The target was a DUF695 domain-containing protein from unclassified Pelagibacteraceae; the sequence used may represent a single domain of it.

Target sequence: MNFVGTTTYEGTKKDADELYSMFKDDLAKCTSSFEWAHIREGKMIFIANVTDEEKFYALFEDQRSKDWNAKFNAKDEAWKLEKIM

The binder was an antibody Fv, starting from: VH: DVQLQESGPSLVKPSQTLSLTCSVTGDVISIDYLSWIRKFPGNRLEYMGYVTDDGSTFYNPSLKSRISITRDTSKNQYYLDLNSVTTEDTATYYCANLNNGYWGQGTLVTVSA VL: DIVLTQSPATLSVTPGNSVSLSCRASQSLFILLHWYQQKSHESPRLLIKYFKFRASGIPSRFRGRGRGTRFRLSINSVETEDFGMYFCQQSQNVHVTFGGGTKLEIK

Predicted starting complex, target first:
Amino acid sequence: MNFVGTTTYEGTKKDADELYSMFKDDLAKCTSSFEWAHIREGKMIFIANVTDEEKFYALFEDQRSKDWNAKFNAKDEAWKLEKIM
Amino acid sequence: DVQLQESGPSLVKPSQTLSLTCSVTGDVISIDYLSWIRKFPGNRLEYMGYVTDDGSTFYNPSLKSRISITRDTSKNQYYLDLNSVTTEDTATYYCANLNNGYWGQGTLVTVSA
Amino acid sequence: DIVLTQSPATLSVTPGNSVSLSCRASQSLFILLHWYQQKSHESPRLLIKYFKFRASGIPSRFRGRGRGTRFRLSINSVETEDFGMYFCQQSQNVHVTFGGGTKLEIK
């Protein structure tokens, strides 16, 4: 895994499930592994092995992402991971 | 490949509506949204807004109710209307697809009495 | 609005030398910073997307680096065709903004 991120948003877990459904196929084209979970209502986390970084970054500019983020006042954070074991 | 070309009047009088057309040729399916950008004298670029393939829009708040961006899918054309223009709207106007880096050649519009 | 401040406003260089152009954002952009070149009477040309990825057909002498609020465009061994305006552009939100530009001119 080489990326982790969180999203805080003003919505429900169902709204987050819908976001994943919108991008599931796109994520499969640029990651070899993508796992995500609800932390709570209004916060979710992902961890991924990104294989195409440019395509992965492009998903943050996808119109569906921008629309979802605007609707739910979403805040994204992401970090690169360095494996230590 | 995609080609973008702006067209419309080069001179508009104050208080009138500036109307421009962006024509898209080539691989038009690759255009998921179309933006309008203008460059003022002095090389300052200003993002005006976009329209998507499903009709959703965003407009720069500084242009508020003066701007309208629309499309005609049957003609592969996109339109910019800017109402109540002043000499401050004198600029070179571009249509662009920023995701792919495609820009039209630009059209200079002068607003002058 | 996210303000992008480019420096210097003008940069004079002898062909063959290397330069670095600065773009600073008023808030963190993560990776959503892009670079354009615009020559006189031409449309903007996308050079770098997502702070570091060269667009198709862009020579390897152009390199982008940075993240967060501080970004740089480097041009190794400037060629005569490189003179013109350079703009940074952010896409963190739907309200895209551009920097004021850096003019690269012959010394």
């Amino acid at each position: 895994m080489n990326f982790v991120g969180t999203t805080t948003y003003e919505g429900t877990k169902k709204d987050a499930d819908e976001l994943y459904s919108m991008f599931k196929d796109d994520l499969a084209k640029c990651t070899s592994s993508f796992e995500w979970a609800h932390i709570r209502e209004g916060k979710m986390i992902f961890i991924a092995n990104v294989t195409d970084e440019e395509k992965f970054y492009a998903l943050f500019e996808d119109q569906r992402s921008k629309d979802w983020n605007a609707k739910f006042n979403a805040k994204d954070e992401a970090w690169k991971l360095e494996k230590i074991m | 490949d995609v080609q973008l070309q702006e067209s419309g009047p080069s001179l508009v009088k104050p208080s009138q509506t500036l109307s421009l057309t962006c024509s898209v040729t080539g691989d038009v399916i690759s255009i998921d949204y179309l933006s309008w950008i203008r460059k003022f004298p002095g090389n300052r670029l200003e993002y005006m807004g976009y329209v998507t393939d499903d009709g959703s829009t965003f407009y720069n708040p500084s242009l508020k109710s003066r701007i309208s961006i629309t499309r005609d899918t049957s003609k592969n054309q996109y339109y910019l209307d800017l109402n109540s223009v002043t000499t401050e709207d004198t600029a070179t106007y571009y249509c662009a697809n920023l995701n792919n880096g495609y820009w039209g050649q630009g059209t200079l519009v002068t607003v002058s009495a | 609005d996210i303000v992008l401040t480019q420096s210097p406003a003008t940069l004079s260089v002898t062909p063959g030398n290397s330069v670095s152009l600065s773009c600073r954002a008023s808030q963190s952009l993560f990776i959503l910073l892009h670079w354009y070149q615009q020559k006189s009477h031409e449309s903007p040309r996308l050079l770098i997307k997502y702070f570091k990825f060269r667009a198709s057909g862009i020579p390897s002498r152009f390199r982008g680096r940075g993240r967060g609020t501080r970004f740089r465009l480097s041009i190794n061994s400037v060629e005569t065709e490189d003179f013109g305006m350079y703009f940074c552009q952010q896409s963190q939100n739907v309200h895209v903004t551009f920097g004021g530009g850096t003019k690269l001119e012959i010394k």

The site combined helical residues from Glu53 to Ala70, including the aromatic Tyr57 and Phe60 and the acidic Glu54 and Glu61, with the strand residues Phe3, Asp76, Glu77, Ala78 and Lys80. Binder residues carry the prefix H: (heavy chain) or L: (light chain), and target residues have none. Numbering is sequential along each chain rather than by an antibody scheme.

All structures and effects on binding described here were computed, not measured. Each trial was built on and compared with the best design so far, called the reference, which was initially the starting design.

## Trial 1

Changing H:Tyr33 to Gln in CDR-H1 decreased predicted affinity. The tyrosine had made no consistent contact with the target, and the variant could not be placed reliably, so the contacts did not explain the loss. The starting design remained the reference.

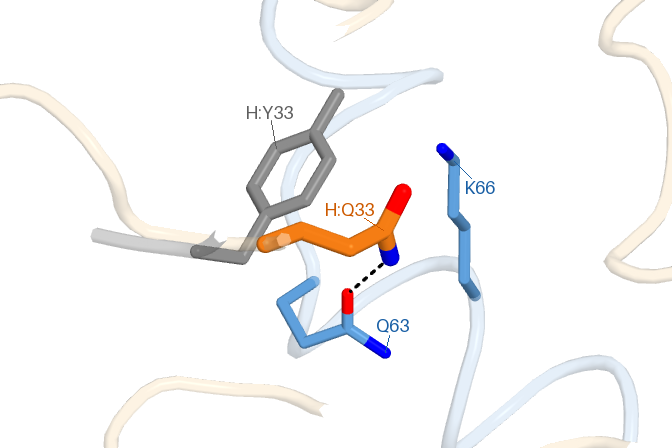
H:Tyr33 to Gln beside Gln63 and Lys66, with the old side chain in gray, the new one in orange and target residues in blue. These views use one predicted model apiece and draw its polar contacts as dashes; only those that persist from model to model count as bonds in the text.

## Trial 2

L:Leu32 to Tyr in CDR-L1, together with L:Lys52 to Arg in CDR-L2, had a negative predicted effect and was not kept. The leucine had only grazed Glu61, while the lysine had formed a salt bridge with Glu53 close to the like-charged Lys80. The variant's binding mode was uncertain. Arginine preserves the charge and tyrosine adds considerable bulk, but their effects could not be separated.

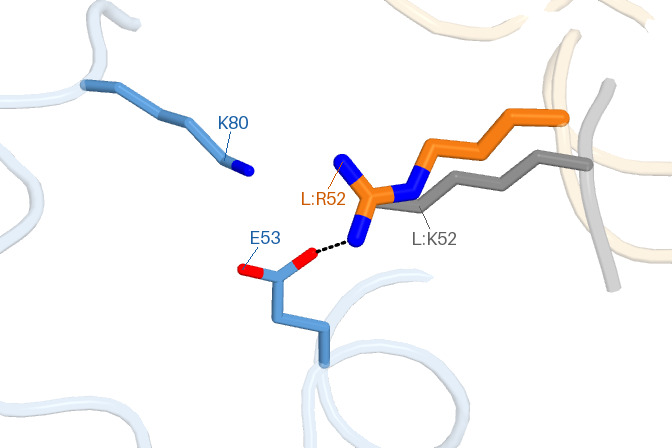
L:Lys52 to Arg, shown with Glu53 and Lys80.

## Trial 3

With H:Ser56 changed to Lys in CDR-H2 and L:Ser91 to Gly in CDR-L3, predicted affinity increased. Lysine brushed Asp67, where serine had made no lasting contact. Glycine gave up the hydrogen bond from L:Ser91 to Glu61 and only lightly touched Glu61 and Lys66.

The gains appeared nearby: H:Tyr50 formed a hydrogen bond to Asp67, L:His34 packed against Glu61, and the backbone of L:Asn93 hydrogen-bonded to Lys66. Removing a side chain may have let the loop settle closer, although neither change was tested alone. Both entered the reference.

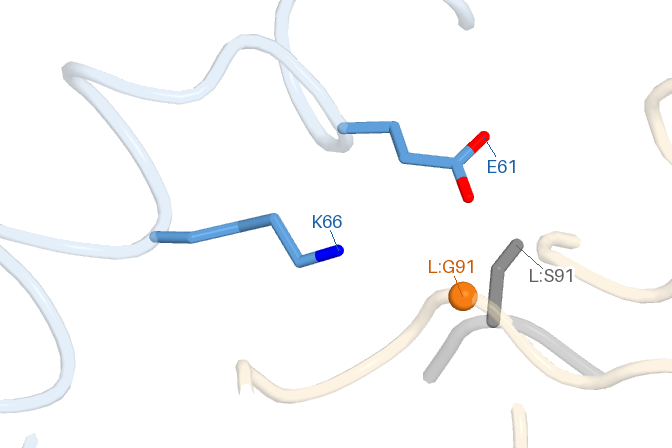
L:Ser91 to Gly, shown with Glu61 and Lys66.

## Trial 4

The CDR-L1 changes L:Ile31 to Leu and L:Leu32 to Lys lowered predicted affinity. Position 31 still rested against Tyr57. Lysine retained the contact that L:Leu32 now made with Phe60 and added a hydrogen bond to its backbone, and L:Phe30 also reached Phe60. However, L:Tyr50 lost its hydrogen bond to Glu61. The cost of confining a long, charged side chain may have outweighed the new contacts, but the cause was not isolated. The pair was discarded.

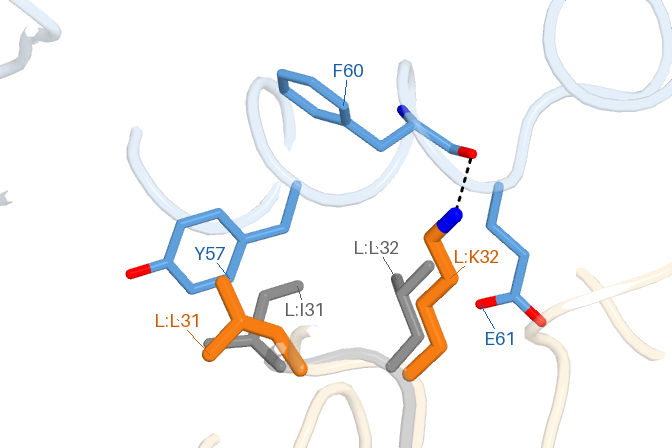
L:Ile31 to Leu and L:Leu32 to Lys, shown with Tyr57, Phe60 and Glu61.

## Trial 5

The predicted effect of L:Val94 to Asp in CDR-L3 was strongly negative, and the reference stood. Valine had packed against Lys66, and no dependable complex was obtained with aspartate. Although a carboxylate can pair with lysine, this one would replace a nonpolar surface and sit near Asp67, either of which could have been costly.

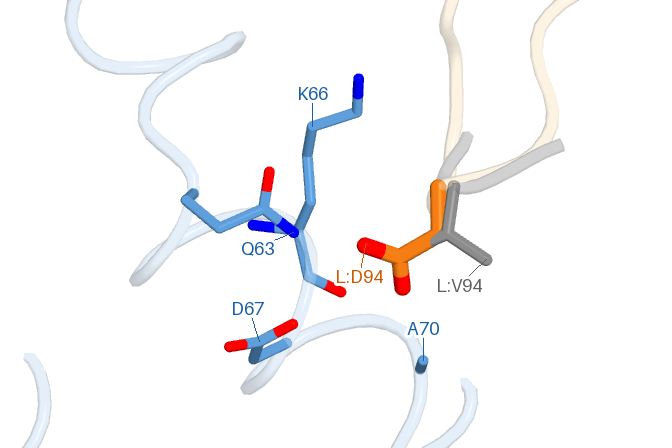
L:Val94 to Asp overlaid on the reference pose, with Gln63, Lys66, Asp67 and Ala70.

## Trial 6

Changing L:Gly91 to Asp sharply decreased predicted affinity. Glycine had lain just within reach of Glu61 and Lys66, whereas the variant had no well-defined position on the target. Aspartate probably crowded this space and brought a negative charge too near Glu61. Glycine was retained.

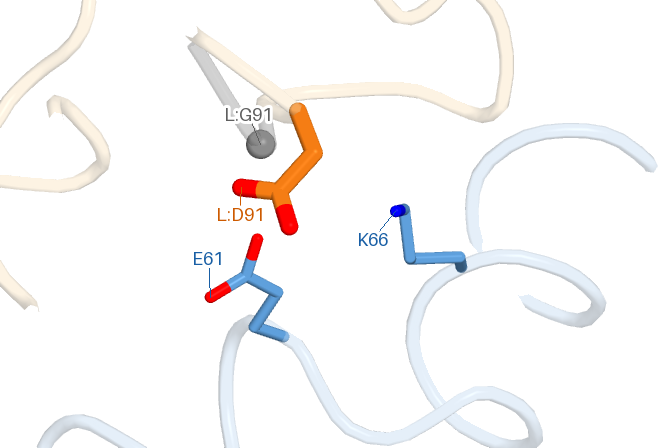
L:Gly91 to Asp overlaid on the reference pose, with Glu61 and Lys66.

## Trial 7

Combining H:Tyr33 to Phe with L:Val94 to Arg gave a negative predicted effect, and neither was adopted. In the reference, the tyrosine lay against Gln63 and the valine against Lys66; the variant's placement was unreliable. Arginine could have repelled Lys66 and, like aspartate, replaced a compact nonpolar group with a charge. Loss of the tyrosine hydroxyl may also have contributed.

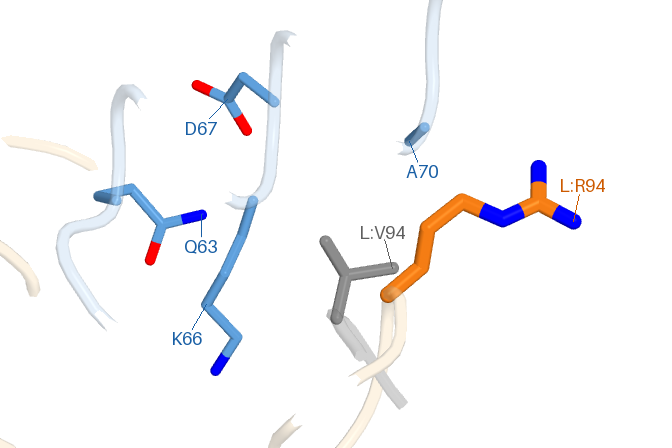
L:Val94 to Arg overlaid on the reference pose, with Gln63, Lys66, Asp67 and Ala70.

## Trial 8

L:Ile31 to Met and L:His34 to Arg, both in CDR-L1, left predicted affinity essentially unchanged. Methionine kept the contact with Tyr57, and arginine formed a salt bridge with Glu61 in place of the histidine's hydrogen bond and packing. L:Phe30 gained contact with Phe60 and L:Leu32 with Tyr57, but the backbone hydrogen bond from L:Asn93 to Lys66 disappeared. Gains and losses appeared to cancel, and the reference was not replaced.

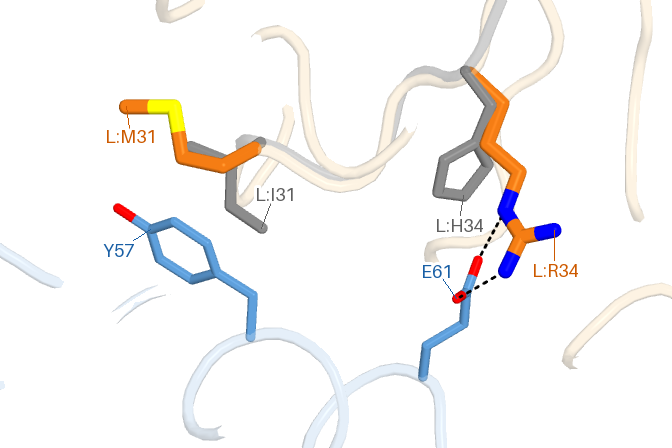
L:Ile31 to Met and L:His34 to Arg, shown with Tyr57 and Glu61.

## Trial 9

A large drop in predicted affinity followed the change of L:Tyr50 to Asn in CDR-L2. Tyrosine had spanned Glu54, Tyr57, Ala58 and Glu61 along the helix and hydrogen-bonded to Glu61. The variant yielded no trustworthy arrangement and was rejected. Asparagine can form hydrogen bonds, but presumably lacked the reach and broad face of the ring.

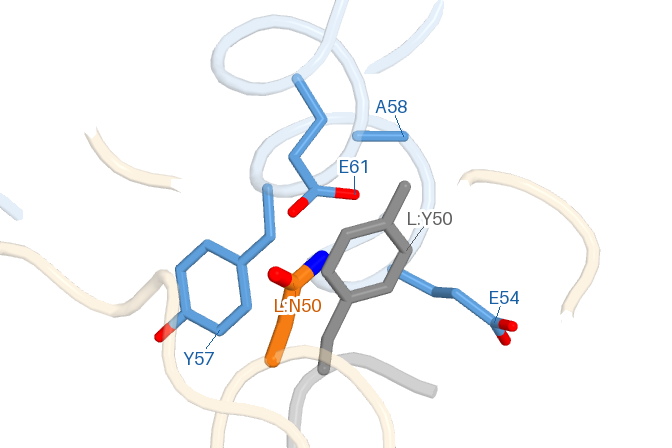
L:Tyr50 to Asn, shown with Glu54, Tyr57, Ala58 and Glu61.

## Trial 10

The framework change L:Lys49 to His had a negative predicted effect. Lysine had formed a salt bridge with Glu54, and the variant could not be positioned with confidence. Histidine is shorter and mostly uncharged at neutral pH, so it was unlikely to sustain that pairing. Lysine stayed in the reference.

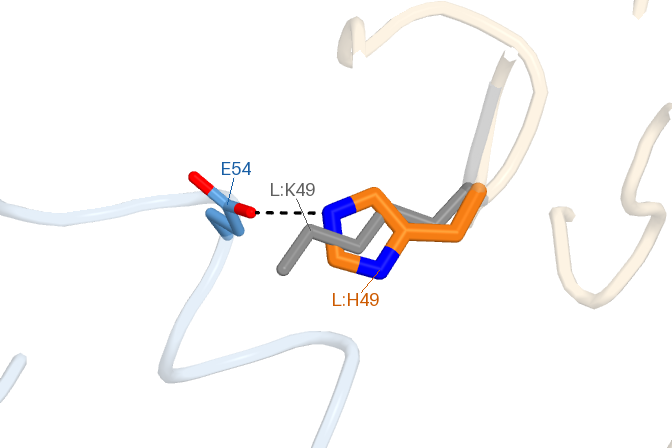
L:Lys49 to His, shown with Glu54.

## Trial 11

Predicted affinity fell steeply when L:Leu32 was changed to Phe and L:Phe53, in CDR-L2, to Leu. The original leucine had contacted Phe60, and the original phenylalanine had covered Glu53, Glu54 and Tyr57. The variant's pose was unresolved. Crowding at position 32, reduced coverage at position 53 or both could have been responsible, and neither change was kept.

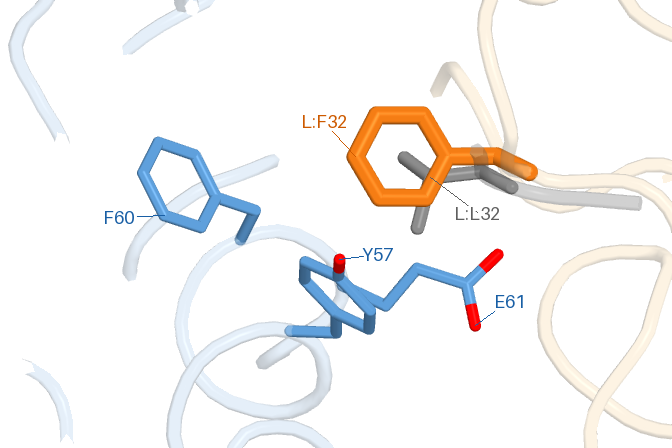
L:Leu32 to Phe, shown with Tyr57, Phe60 and Glu61.

## Trial 12

L:Leu32 to Ala increased predicted affinity and was carried forward. Alanine packed against Glu61, whereas leucine had leaned on Phe60. L:Phe30 took up contact with Phe60, and the backbone of L:Gly91 gained a hydrogen bond to Lys66, although L:Tyr50 lost its hydrogen bond to Glu61. The smaller side chain apparently allowed its neighbors a better fit, consistent with the declines seen in trials that included Tyr, Lys or Phe here.

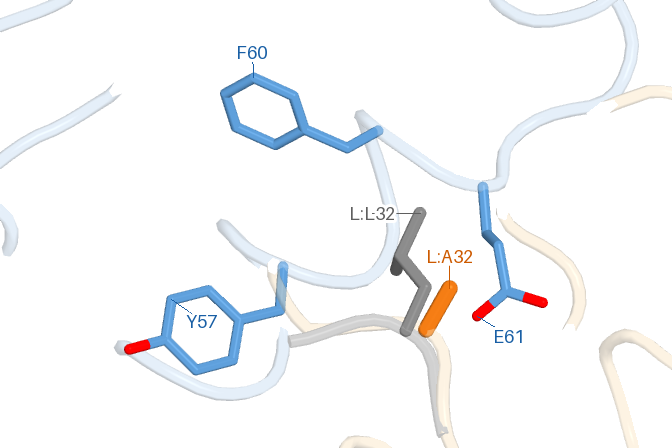
L:Leu32 to Ala, shown with Tyr57, Phe60 and Glu61.

## Trial 13

For L:Gln92 to Lys in CDR-L3, the predicted effect was negative, so glutamine was retained. Both side chains made only marginal contact with Lys66. Repulsion between the lysines was possible, but the contacts gave no clear explanation.

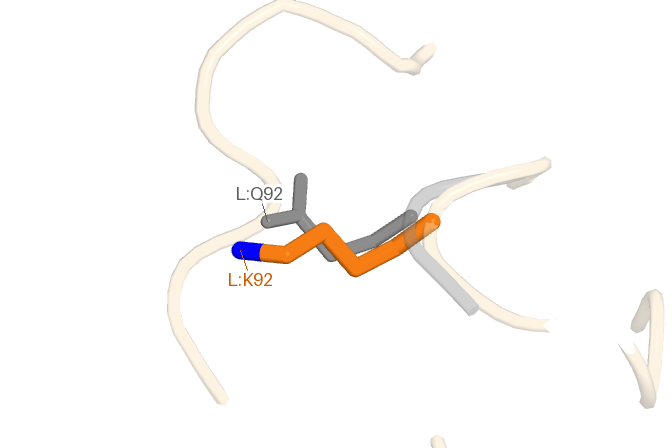
L:Gln92 to Lys, with no target residue close enough to be drawn.

## Trial 14

Changing L:Tyr50 to Ser reduced predicted affinity. Serine still touched Tyr57 but no longer reached Glu54, Ala58 or Glu61. The salt bridge between L:Lys49 and Glu54 was also lost, as was the backbone hydrogen bond from L:Asn93 to Lys66, suggesting that the ring helped to seat the wider interface. The reference was unchanged.

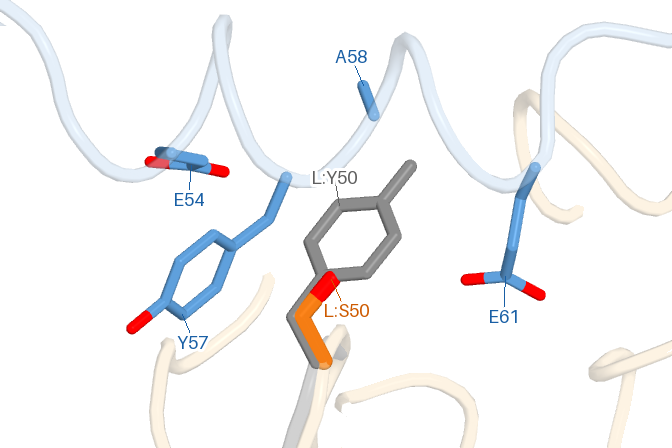
L:Tyr50 to Ser, shown with Glu54, Tyr57, Ala58 and Glu61.

## Trial 15

L:Tyr50 to Val had a strongly negative predicted effect and was discarded. The tyrosine's broad contact with the helix gave way to a complex that could not be modelled reliably. Since polar and nonpolar replacements had all lowered predicted affinity, the size and flat shape of the ring seemed to matter more than hydrophobicity alone.

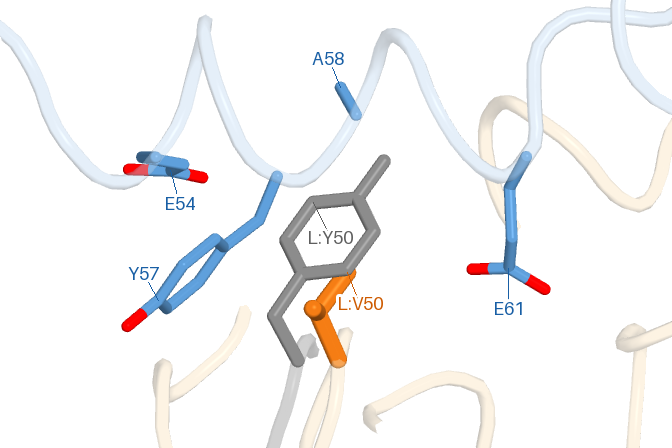
L:Tyr50 to Val, shown with Glu54, Tyr57, Ala58 and Glu61.

## Trial 16

Together, L:Phe30 to Leu and L:Ile31 to Phe produced a large increase in predicted affinity. Leucine preserved the contacts with Phe60 and Ala78 and added Glu77. Phenylalanine at position 31 extended from Tyr57, the isoleucine's partner, to Phe3 and Phe60, and L:Tyr50 regained its hydrogen bond to Glu61.

Moving the ring along the loop probably let it fill an aromatic patch between helix and strand that Ile, Leu and Met had not spanned. The separate contributions were not established, and both changes entered the reference.

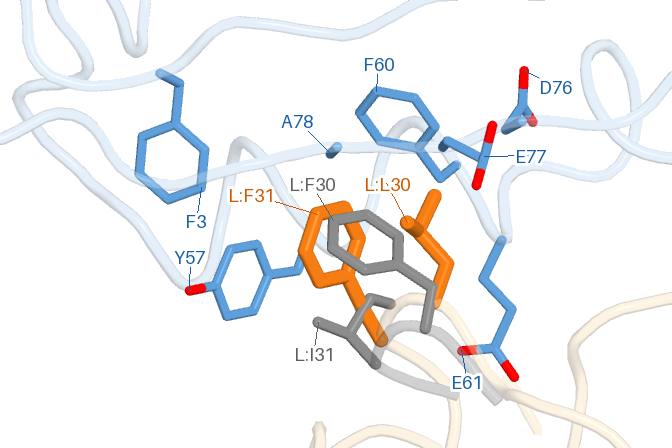
L:Phe30 to Leu and L:Ile31 to Phe, shown with Phe3, Tyr57, Phe60, Glu61, Asp76, Glu77 and Ala78.

## Trial 17

H:Tyr33 to Gln combined with L:Ala32 to Leu decreased predicted affinity markedly, and neither was kept. Glutamine hydrogen-bonded to Gln63, which the tyrosine had only skimmed, and leucine contacted Phe60 as well as Glu61. However, L:Phe31 lost contact with Phe3, L:Phe51 with Tyr57, and the L:Gly91 backbone no longer bonded to Lys66. Leucine may have propped the light chain away from the target, but glutamine had also been unfavorable alone in trial 1, so either or both could have contributed.

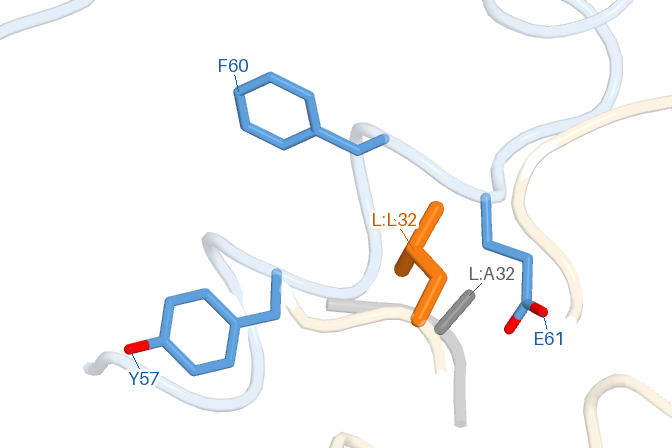
L:Ala32 to Leu, shown with Tyr57, Phe60 and Glu61.

## Final design

The best design came from trial 16. It carried H:Ser56 to Lys, L:Phe30 to Leu, L:Ile31 to Phe, L:Leu32 to Ala and L:Ser91 to Gly. Its interface was modelled with confidence, and its predicted affinity was far above that of the starting design.

Final sequence: VH: DVQLQESGPSLVKPSQTLSLTCSVTGDVISIDYLSWIRKFPGNRLEYMGYVTDDGKTFYNPSLKSRISITRDTSKNQYYLDLNSVTTEDTATYYCANLNNGYWGQGTLVTVSA VL: DIVLTQSPATLSVTPGNSVSLSCRASQSLLFALHWYQQKSHESPRLLIKYFKFRASGIPSRFRGRGRGTRFRLSINSVETEDFGMYFCQQGQNVHVTFGGGTKLEIK

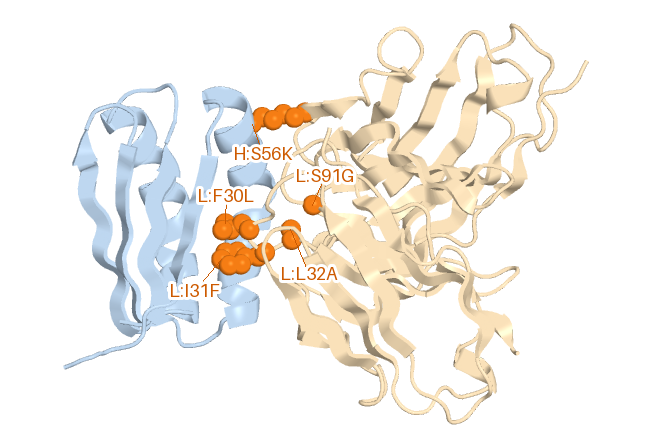
The final complex, with the target in pale blue, the binder in pale orange and side chains that differ from the start as orange spheres.

## What the predictions favored

The light chain carried most of the interface, and the predictions favored aromatic side chains at its center. L:Tyr50 lay along Tyr57, Ala58 and Glu61, while L:Phe31 met Phe3, Tyr57 and Phe60, accompanied by L:Leu30 against Phe60, Glu77 and Ala78. L:Phe51 and L:Phe53 added cover on Tyr57, though neither was tested alone.

Around this core, the favored design matched acidic residues with positive charges or hydrogen-bond donors: L:Lys49 with Glu54, L:Lys52 with Glu53, L:His34 with Glu61, and H:Tyr50 with Asp67 as well as Gln63. Small residues suited the positions beside Glu61 and Lys66, with alanine at L:32 and glycine at L:91, while the compact, nonpolar L:Val94 rested against Lys66.

The predictions argued against shrinking L:Tyr50, replacing L:Lys49 with histidine or H:Tyr33 with glutamine, adding bulk at L:32, and placing aspartate at L:91, lysine at L:92 or a charge at L:94. They favored close packing across the whole site over a new hydrogen bond or salt bridge gained at the expense of neighboring contacts.